Designing a minibinder for tubulin-specific chaperone A

The binder covers a largely helical face of tubulin-specific chaperone A from Bacillariophyta, where charged and aromatic side chains mingle, along with part of the acidic C-terminal tail. The structures and effects described here come from computer prediction, not measurement, and real binding may differ.

Target sequence: MPLRNKGTTDPEKQLKIKASACKRLAKEAGYYEKEVKENEGKLAKMKADGRDPYDIKKFEEVLGESYMMVPDSKARLKKALEDLSLFLKNNSNVLDPESESMSEAKSIVATHSENDKETNDVDETKLDDLEEGEDF

Starting binder, 87 residues in three helices: SFYEEILEEAEELLEGLREYARGAPEDEREFVEVLYRAAKRIRFFVEDAEDAAEYGGSEELARREREMAEREREYLRALRDLYRRLQ

Folding the sequences together gives this model.
């Protein structure tokens, strides 16, 4: 009978999961950075337009909460990247160097190894794709 | 369970925001939309964390995913508190 163990030590499965976590956290960090910048712009416009001070205060509170998610999500991403990098280093002898997972993991580490300054890619529609289905 | 509780909290907030938005003036609707979008994102990230914890292959990974979901829960609750002040 095969050994079925949730949380098993299958190194190829672990590599896949660690790489996926890095991709997830990178998207999260990018989203929160964009969210903050958009909210800053909205707040600046509200102030320039002379909007009701109560409305400005509500928006400042939302901005303040979202502001904390940026460094937190980046810290989580950094830890996940370190974990992935260490896993690659310590398990290279049991991992398939030609696998798709290995290629993806190396790409992720290379993309983020210099610093995480990805604030201005892209495209807001990519973030919307993460939550298809529910409408306002 | 832990993840299910967070997801229920997120769904409750999302439902409340949808109902509130139906009667809200345009400028207030913009505010509600920001909350709604943030809550949807939190739900997505928590669902991902649950999946990663179930299939992650180690107890340490599961613990780390739970810690991440706890941080998202804190943000969700802050959004809920702001929403409650609208009412």
């Amino acid at each position: 009978m095969p050994l079925r163990n949730k949380g098993t030590t299958d190194p190829e499965k672990q590599l896949k999961i660690k790489a996926s976590a890095c991709k997830r956290l990178a998207k999260e960090a990018g989203y929160y950075e964009k969210e903050v910048k958009e909210n800053e712009g909205k707040l600046a416009k509200m102030k320039a337009d002379g909007r009701d001070p109560y409305d400005i205060k509500k928006f400042e509170e939302v901005l303040g909460e979202s502001y904390m998610m940026v460094p937190d999500s980046k810290a989580r991403l950094k830890k996940a990247l370190e974990d992935l990098s260490l896993f690659l280093k310590n398990n290279s002898n049991v991992l398939d160097p030609e696998s798709e997972s290995m290629s993806e993991a190396k790409s992720i580490v290379a993309t983020h190894s210099e610093n995480d300054k990805e604030t201005n890619d892209v495209d807001e529609t990519k973030l919307d794709d993460l939550e298809e289905g529910e409408d306002f | 369970s832990f993840y299910e509780e967070i997801l229920e909290e997120a769904e409750e907030l999302l439902e409340g925001l949808r109902e509130y938005a139906r009667g809200a003036p345009e400028d207030e609707r913009e505010f509600v939309e920001v909350l709604y979008r943030a809550a949807k994102r939190i739900r997505f990230f928590v669902e991902d964390a649950e999946d990663a914890a179930e299939y992650g292959g180690s107890e340490e990974l599961a613990r780390r995913e739970r810690e991440m979901a706890e941080r998202e829960r804190e943000y969700l609750r802050a959004l809920r508190d702001l929403y409650r002040r609208l009412q």

Each variant is made from, and compared with, the best design so far, called the template. Mutations are always in the binder, and target residues are marked as such.

1. Give me a call on A78I: keep, cut, or indifferent? Prediction: cut; binding worsens. On helix 3, isoleucine rests against target E65 just as alanine does, while binder F31 loses touch with target V62. The larger side chain may nudge the helices apart without gaining a partner.

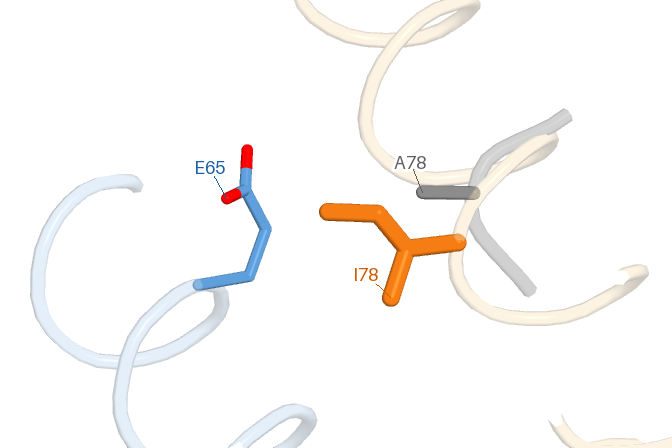
A78I beside target E65, with the old side chain gray, the new one orange and target residues blue. Throughout, dashed lines are the polar contacts of just the one model drawn; the discussion ignores those that don't recur across predictions.

2. Does F45L+R85E leave predicted binding unchanged? Prediction: yes, about unchanged. Position 45, on helix 2, trades target E28 for Y31 and keeps Y32. On helix 3, R85E turns a salt bridge with target E61 into a meeting of like charges. The binder shifts, which may accommodate that repulsion. The template stays.

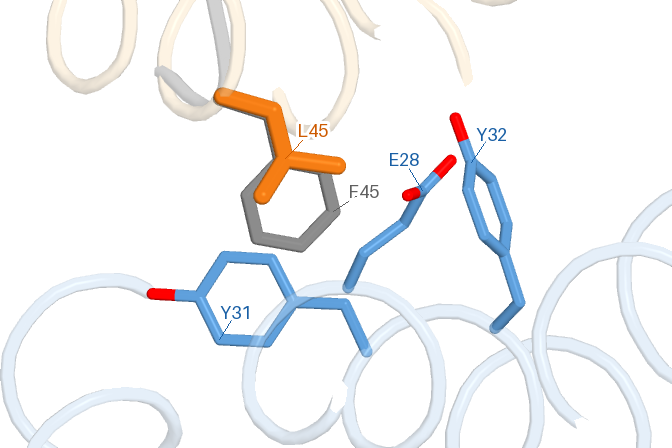
F45L with target E28, Y31 and Y32, the old binder overlaid on the new pose.

3. Pick the right word for the E28R+R71K variant's binding: stronger or weaker? Prediction: weaker. Binder E28, on helix 2, only grazes target K58, and arginine finds no lasting partner. On helix 3, K71 keeps the salt bridge to target D72 but loses arginine's packing against target M69. Either mutation could be responsible.

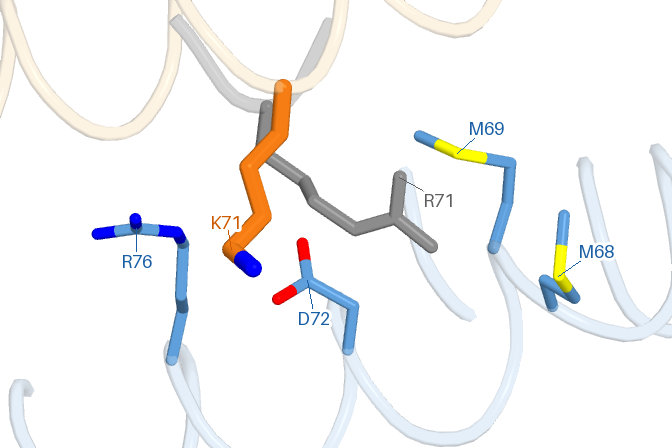
R71K with target M68, M69, D72 and R76.

4. Could I trouble you to assess whether Y75W makes a better or a worse binder? Prediction: a much worse binder. This helix 3 position still lies against target Y32, E65, S66 and M69, but its hydrogen bond to target E35 goes. Tryptophan's double ring may be too bulky for so enclosed a site.

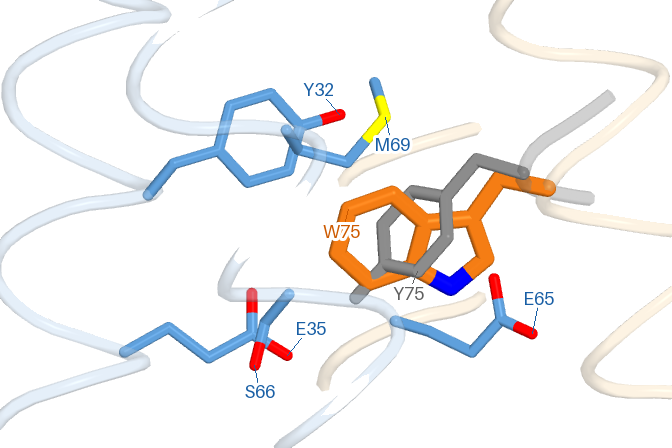
Y75W among target Y32, E35, E65, S66 and M69.

5. Would you expect R64E to help this binder engage the target? Prediction: yes, it should help. Reversing this helix 3 charge replaces a salt bridge to target D83 with one to target K79. An acid probably suits a spot near both K79 and R76 of the target. This variant becomes the template.

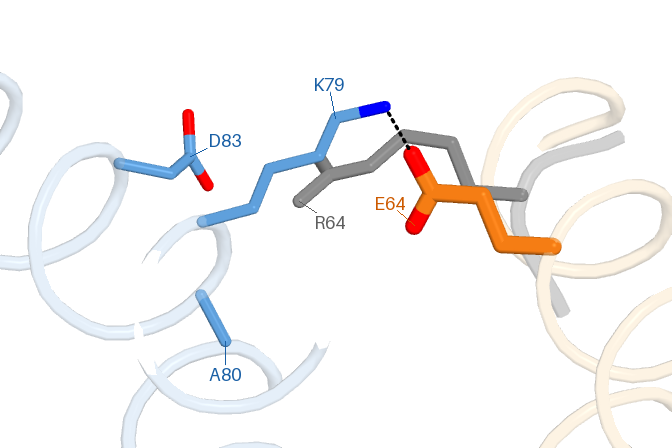
R64E with target K79, A80 and D83.

6. What is your call on S58N: keep, cut, or indifferent? Prediction: cut; binding worsens. Neither serine nor asparagine at this loop position holds a steady contact with the target, so the contacts do not explain the result.

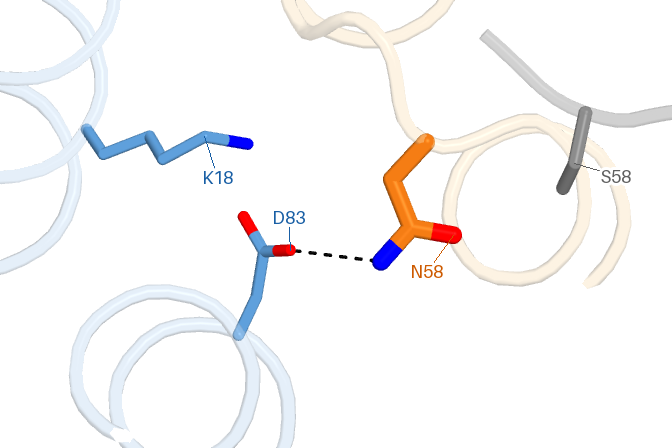
S58N with target K18 and D83, the old binder overlaid on the new pose.

7. Does A52Y+E72Y leave predicted binding unchanged? Prediction: no, it goes down sharply. A52, on helix 2, only brushes target R24, whereas tyrosine reaches target I17, K18 and A21. On helix 3, Y72 meets target M69 but gives up glutamate's hydrogen bond to target Y32. The binder moves, and its E65 loses a salt bridge to target R24. Two added rings may be more than this face can fit.

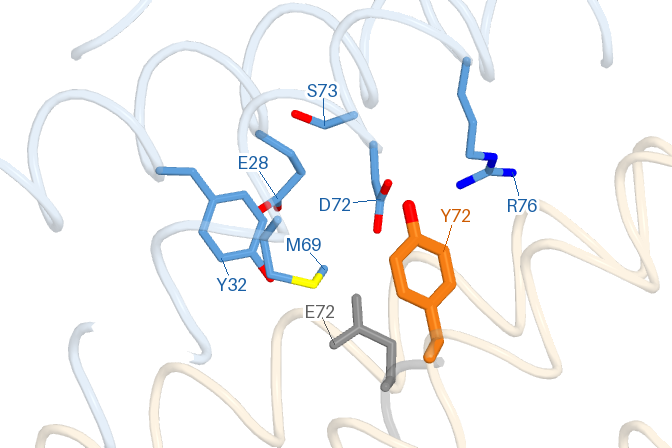
E72Y with target E28, Y32, M69 and R76.

8. Is the A38V+A78V variant's modelled binding stronger or weaker? Prediction: stronger. On helix 2, V38 packs against target E35, which alanine scarcely reaches. V78 stays against target E65, and binder L82 gains contact with target K58. Valine may fill small gaps without the crowding suspected for I78, though neither mutation is tested alone. Both enter the template.

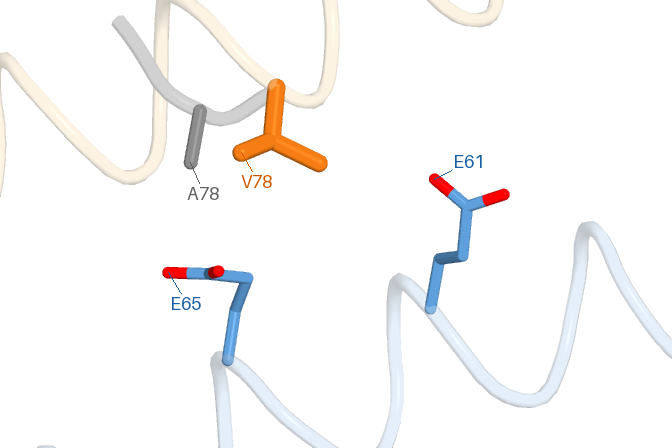
A78V with target E61 and E65.

9. Would you judge V34S+F45L to make a better or a worse binder? Prediction: a much worse binder. On helix 2, V34 sits against target K42 and F59, while serine makes only glancing contacts. L45 loses target Y31, and the binder shifts. Since F45L is tolerated in variant 2, the lost valine is the likelier cause, although the template differs.

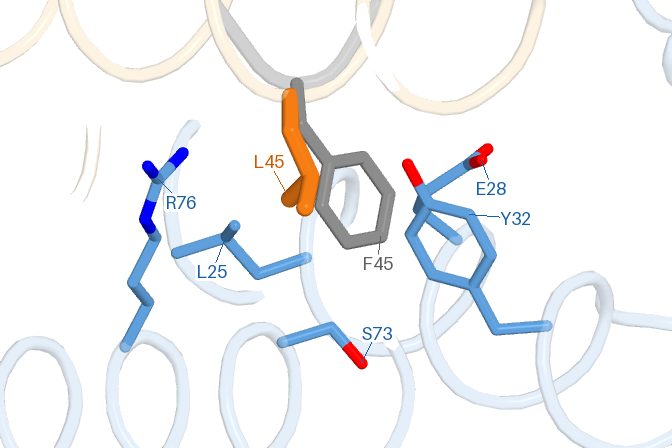
F45L with target L25, E28 and Y32, the old binder overlaid on the new pose.

10. Would you expect L61V+Y75F to help the binder engage the target? Prediction: yes, it should help. Position 61, on helix 3, has no steady target contact either way. F75 gives up the hydrogen bond to target E35, keeps target E65, S66 and M69, and adds target V62. That bond thus seems dispensable, pointing to bulk as tryptophan's problem. Both mutations join the template, and the credit cannot be divided.

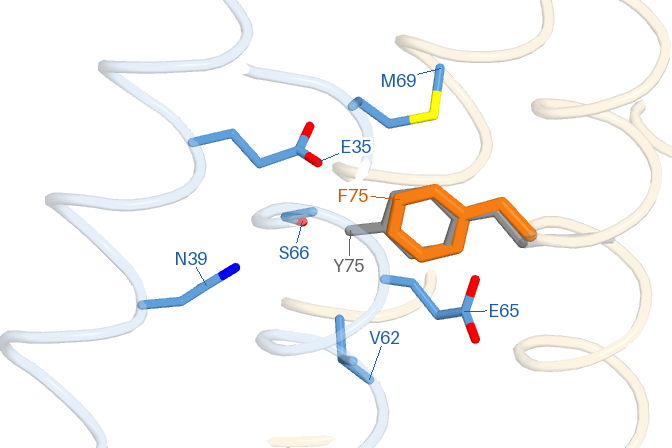
Y75F with target E35, V62, E65, S66 and M69.

11. Give me a call on E33L: keep, cut, or indifferent? Prediction: indifferent; binding is flat. On helix 2, glutamate and leucine both lie against F136 in the target's tail, suggesting that this contact needs no negative charge. Binder Y36 loses its hydrogen bond to the backbone of target E134 at no evident cost. The template stays.

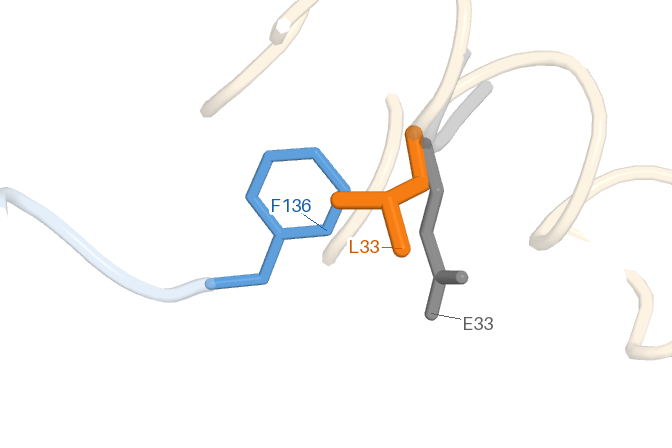
E33L beside target F136.

12. Does Y36L+F45K leave predicted binding unchanged? Prediction: no, it falls steeply. Y36, on helix 2, holds target F136 and the backbone of target E134; leucine holds neither. K45 forms a salt bridge with target E28 but abandons target Y31 and Y32. The binder shifts, and its A21, V32 and E33 also release target F136. One new charge pair apparently cannot replace so much aromatic packing.

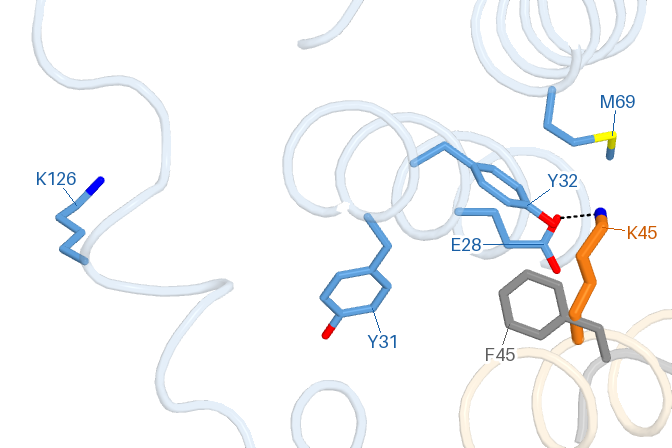
F45K with target E28, Y31 and Y32.

13. Pick the word for the L82I variant's binding: stronger or weaker? Prediction: neither; about equal. Near the end of helix 3, isoleucine keeps leucine's contact with target K58 but drops target E61, while binder R41 picks up target L130. Either branching pattern seems acceptable here, and the template stays.

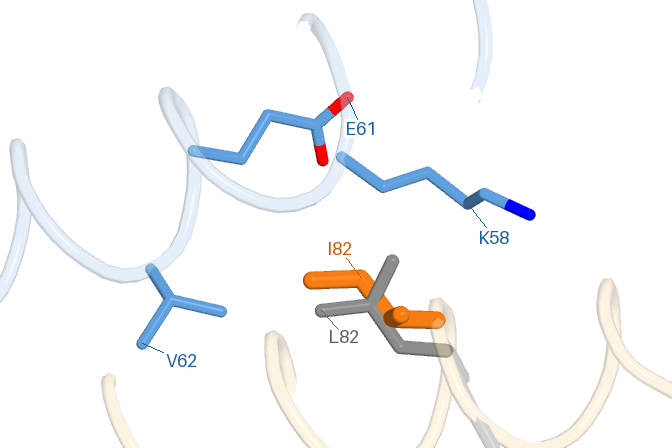
L82I with target K58, E61 and V62.

14. Could you assess whether E30Q makes a better or a worse binder? Prediction: a much worse binder. E30, early in helix 2, forms a salt bridge with target R51 and rests on target F59. Glutamine meets target K42 instead, the binder moves, and several contacts with target F136 vanish. The side chains are nearly the same shape, so the charge probably anchors this end.

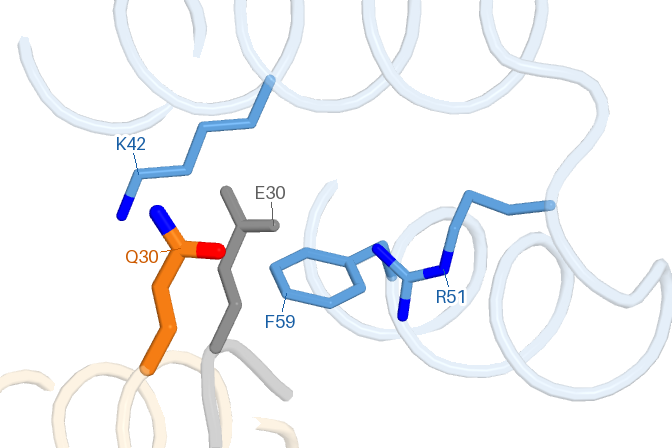
E30Q with target K42, R51 and F59.

15. Would you expect E64Y to help engagement? Prediction: no, it should hinder it. Tyrosine lies against target A80, giving up glutamate's packing and salt bridge with target K79. Together with variant 5, this suggests that position 64 does best with an acid facing that lysine.

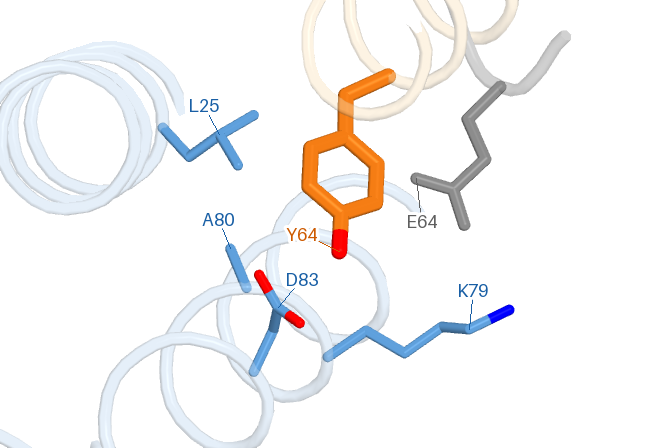
E64Y with target K79, A80 and D83.

16. Your call on R41I+E65F: keep, cut, or indifferent? Prediction: cut; binding worsens. On helix 2, I41 touches target Y31 and Y32 but loses arginine's salt bridge to target E35. On helix 3, F65 packs against target A21, R24 and L25, forfeiting salt bridges to target R24 and R76. The new nonpolar contacts seem not to repay the lost charge pairs.

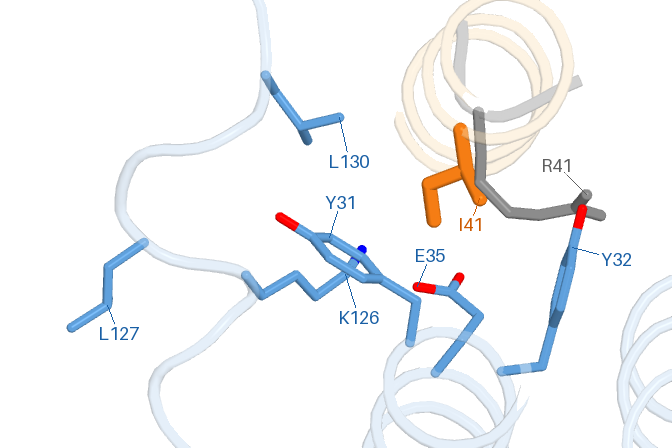
R41I with target Y31, Y32 and E35.

17. Does F45W+M68D leave predicted binding unchanged? Prediction: no, it drops a long way. W45 hydrogen-bonds to target E28 but leaves target Y31 and Y32. On helix 3, D68 adds a salt bridge to target R76, which methionine only rests against. The binder shifts, and its E60 and E64 lose contacts with target K79. The displacement may outweigh the new bonds, though either mutation could cause it.

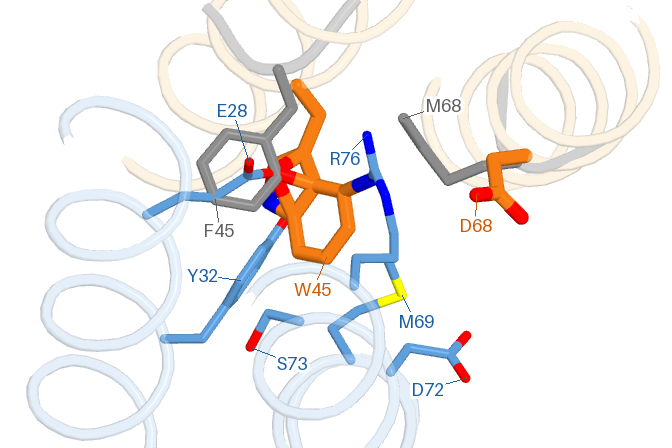
F45W+M68D with target E28, Y32, D72 and R76, the old binder overlaid on the new pose.

18. Is the E33R+F44Y variant's modelled binding stronger or weaker? Prediction: much weaker. R33 stays on target F136 and adds a hydrogen bond to its backbone. Also on helix 2, Y44 contacts target Y31 and L127 in place of phenylalanine's partner, target L130. Binder Y36 loses its hydrogen bond to the tail, and binder E60 its salt bridge to target K79. The rearranged tail contacts may be less favorable, but neither mutation is isolated.

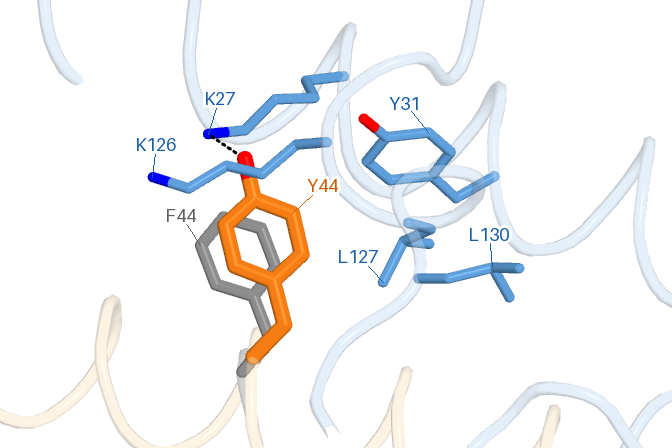
F44Y with target Y31, L127 and L130.

The best design overall is variant 10, carrying A38V+L61V+R64E+Y75F+A78V. It is predicted to bind far better than the starting binder, and its modelled interface is confident.

Final sequence: SFYEEILEEAEELLEGLREYARGAPEDEREFVEVLYRVAKRIRFFVEDAEDAAEYGGSEEVAREEREMAEREREFLRVLRDLYRRLQ

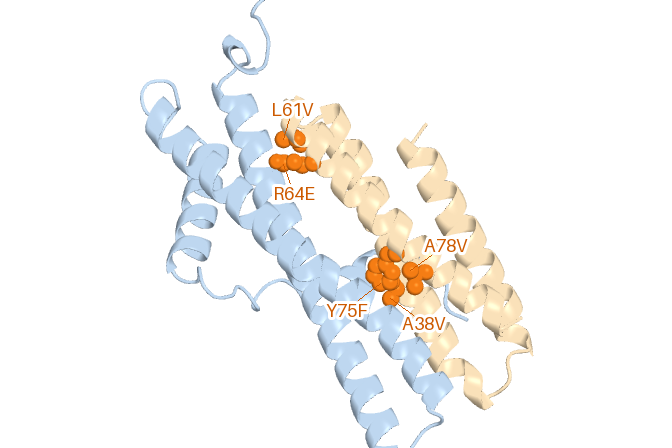
The final complex, with the target pale blue, the binder pale orange and side chains that differ from the start as orange spheres.

The predictions favor a binder that lays helices 2 and 3 along the target, with acids facing its basic residues. The clearest cases are binder E30 at target R51 and binder E64 at target K79. Evidence from a paired mutation also supports keeping binder E65 at target R24 and R76, and binder R41 at target E35.

Between these charge pairs, the predictions favor nonpolar side chains of fitting size: binder F75 against target V62 and M69, binder V34 on target F59, binder F45 by target Y31 and Y32, and valines at 38 and 78. Binder Y36 and F44 hold target F136 and L130, respectively. These preferences rest largely on paired mutations and are less certain. Position 33 accepts leucine and position 82 isoleucine.

The modelled results argue against neutralizing binder E30, removing the acid at 64, and placing tryptophan at 75, isoleucine at 78 or asparagine at 58. They also caution against trading established packing for a new polar bond, especially when the binder moves as a result.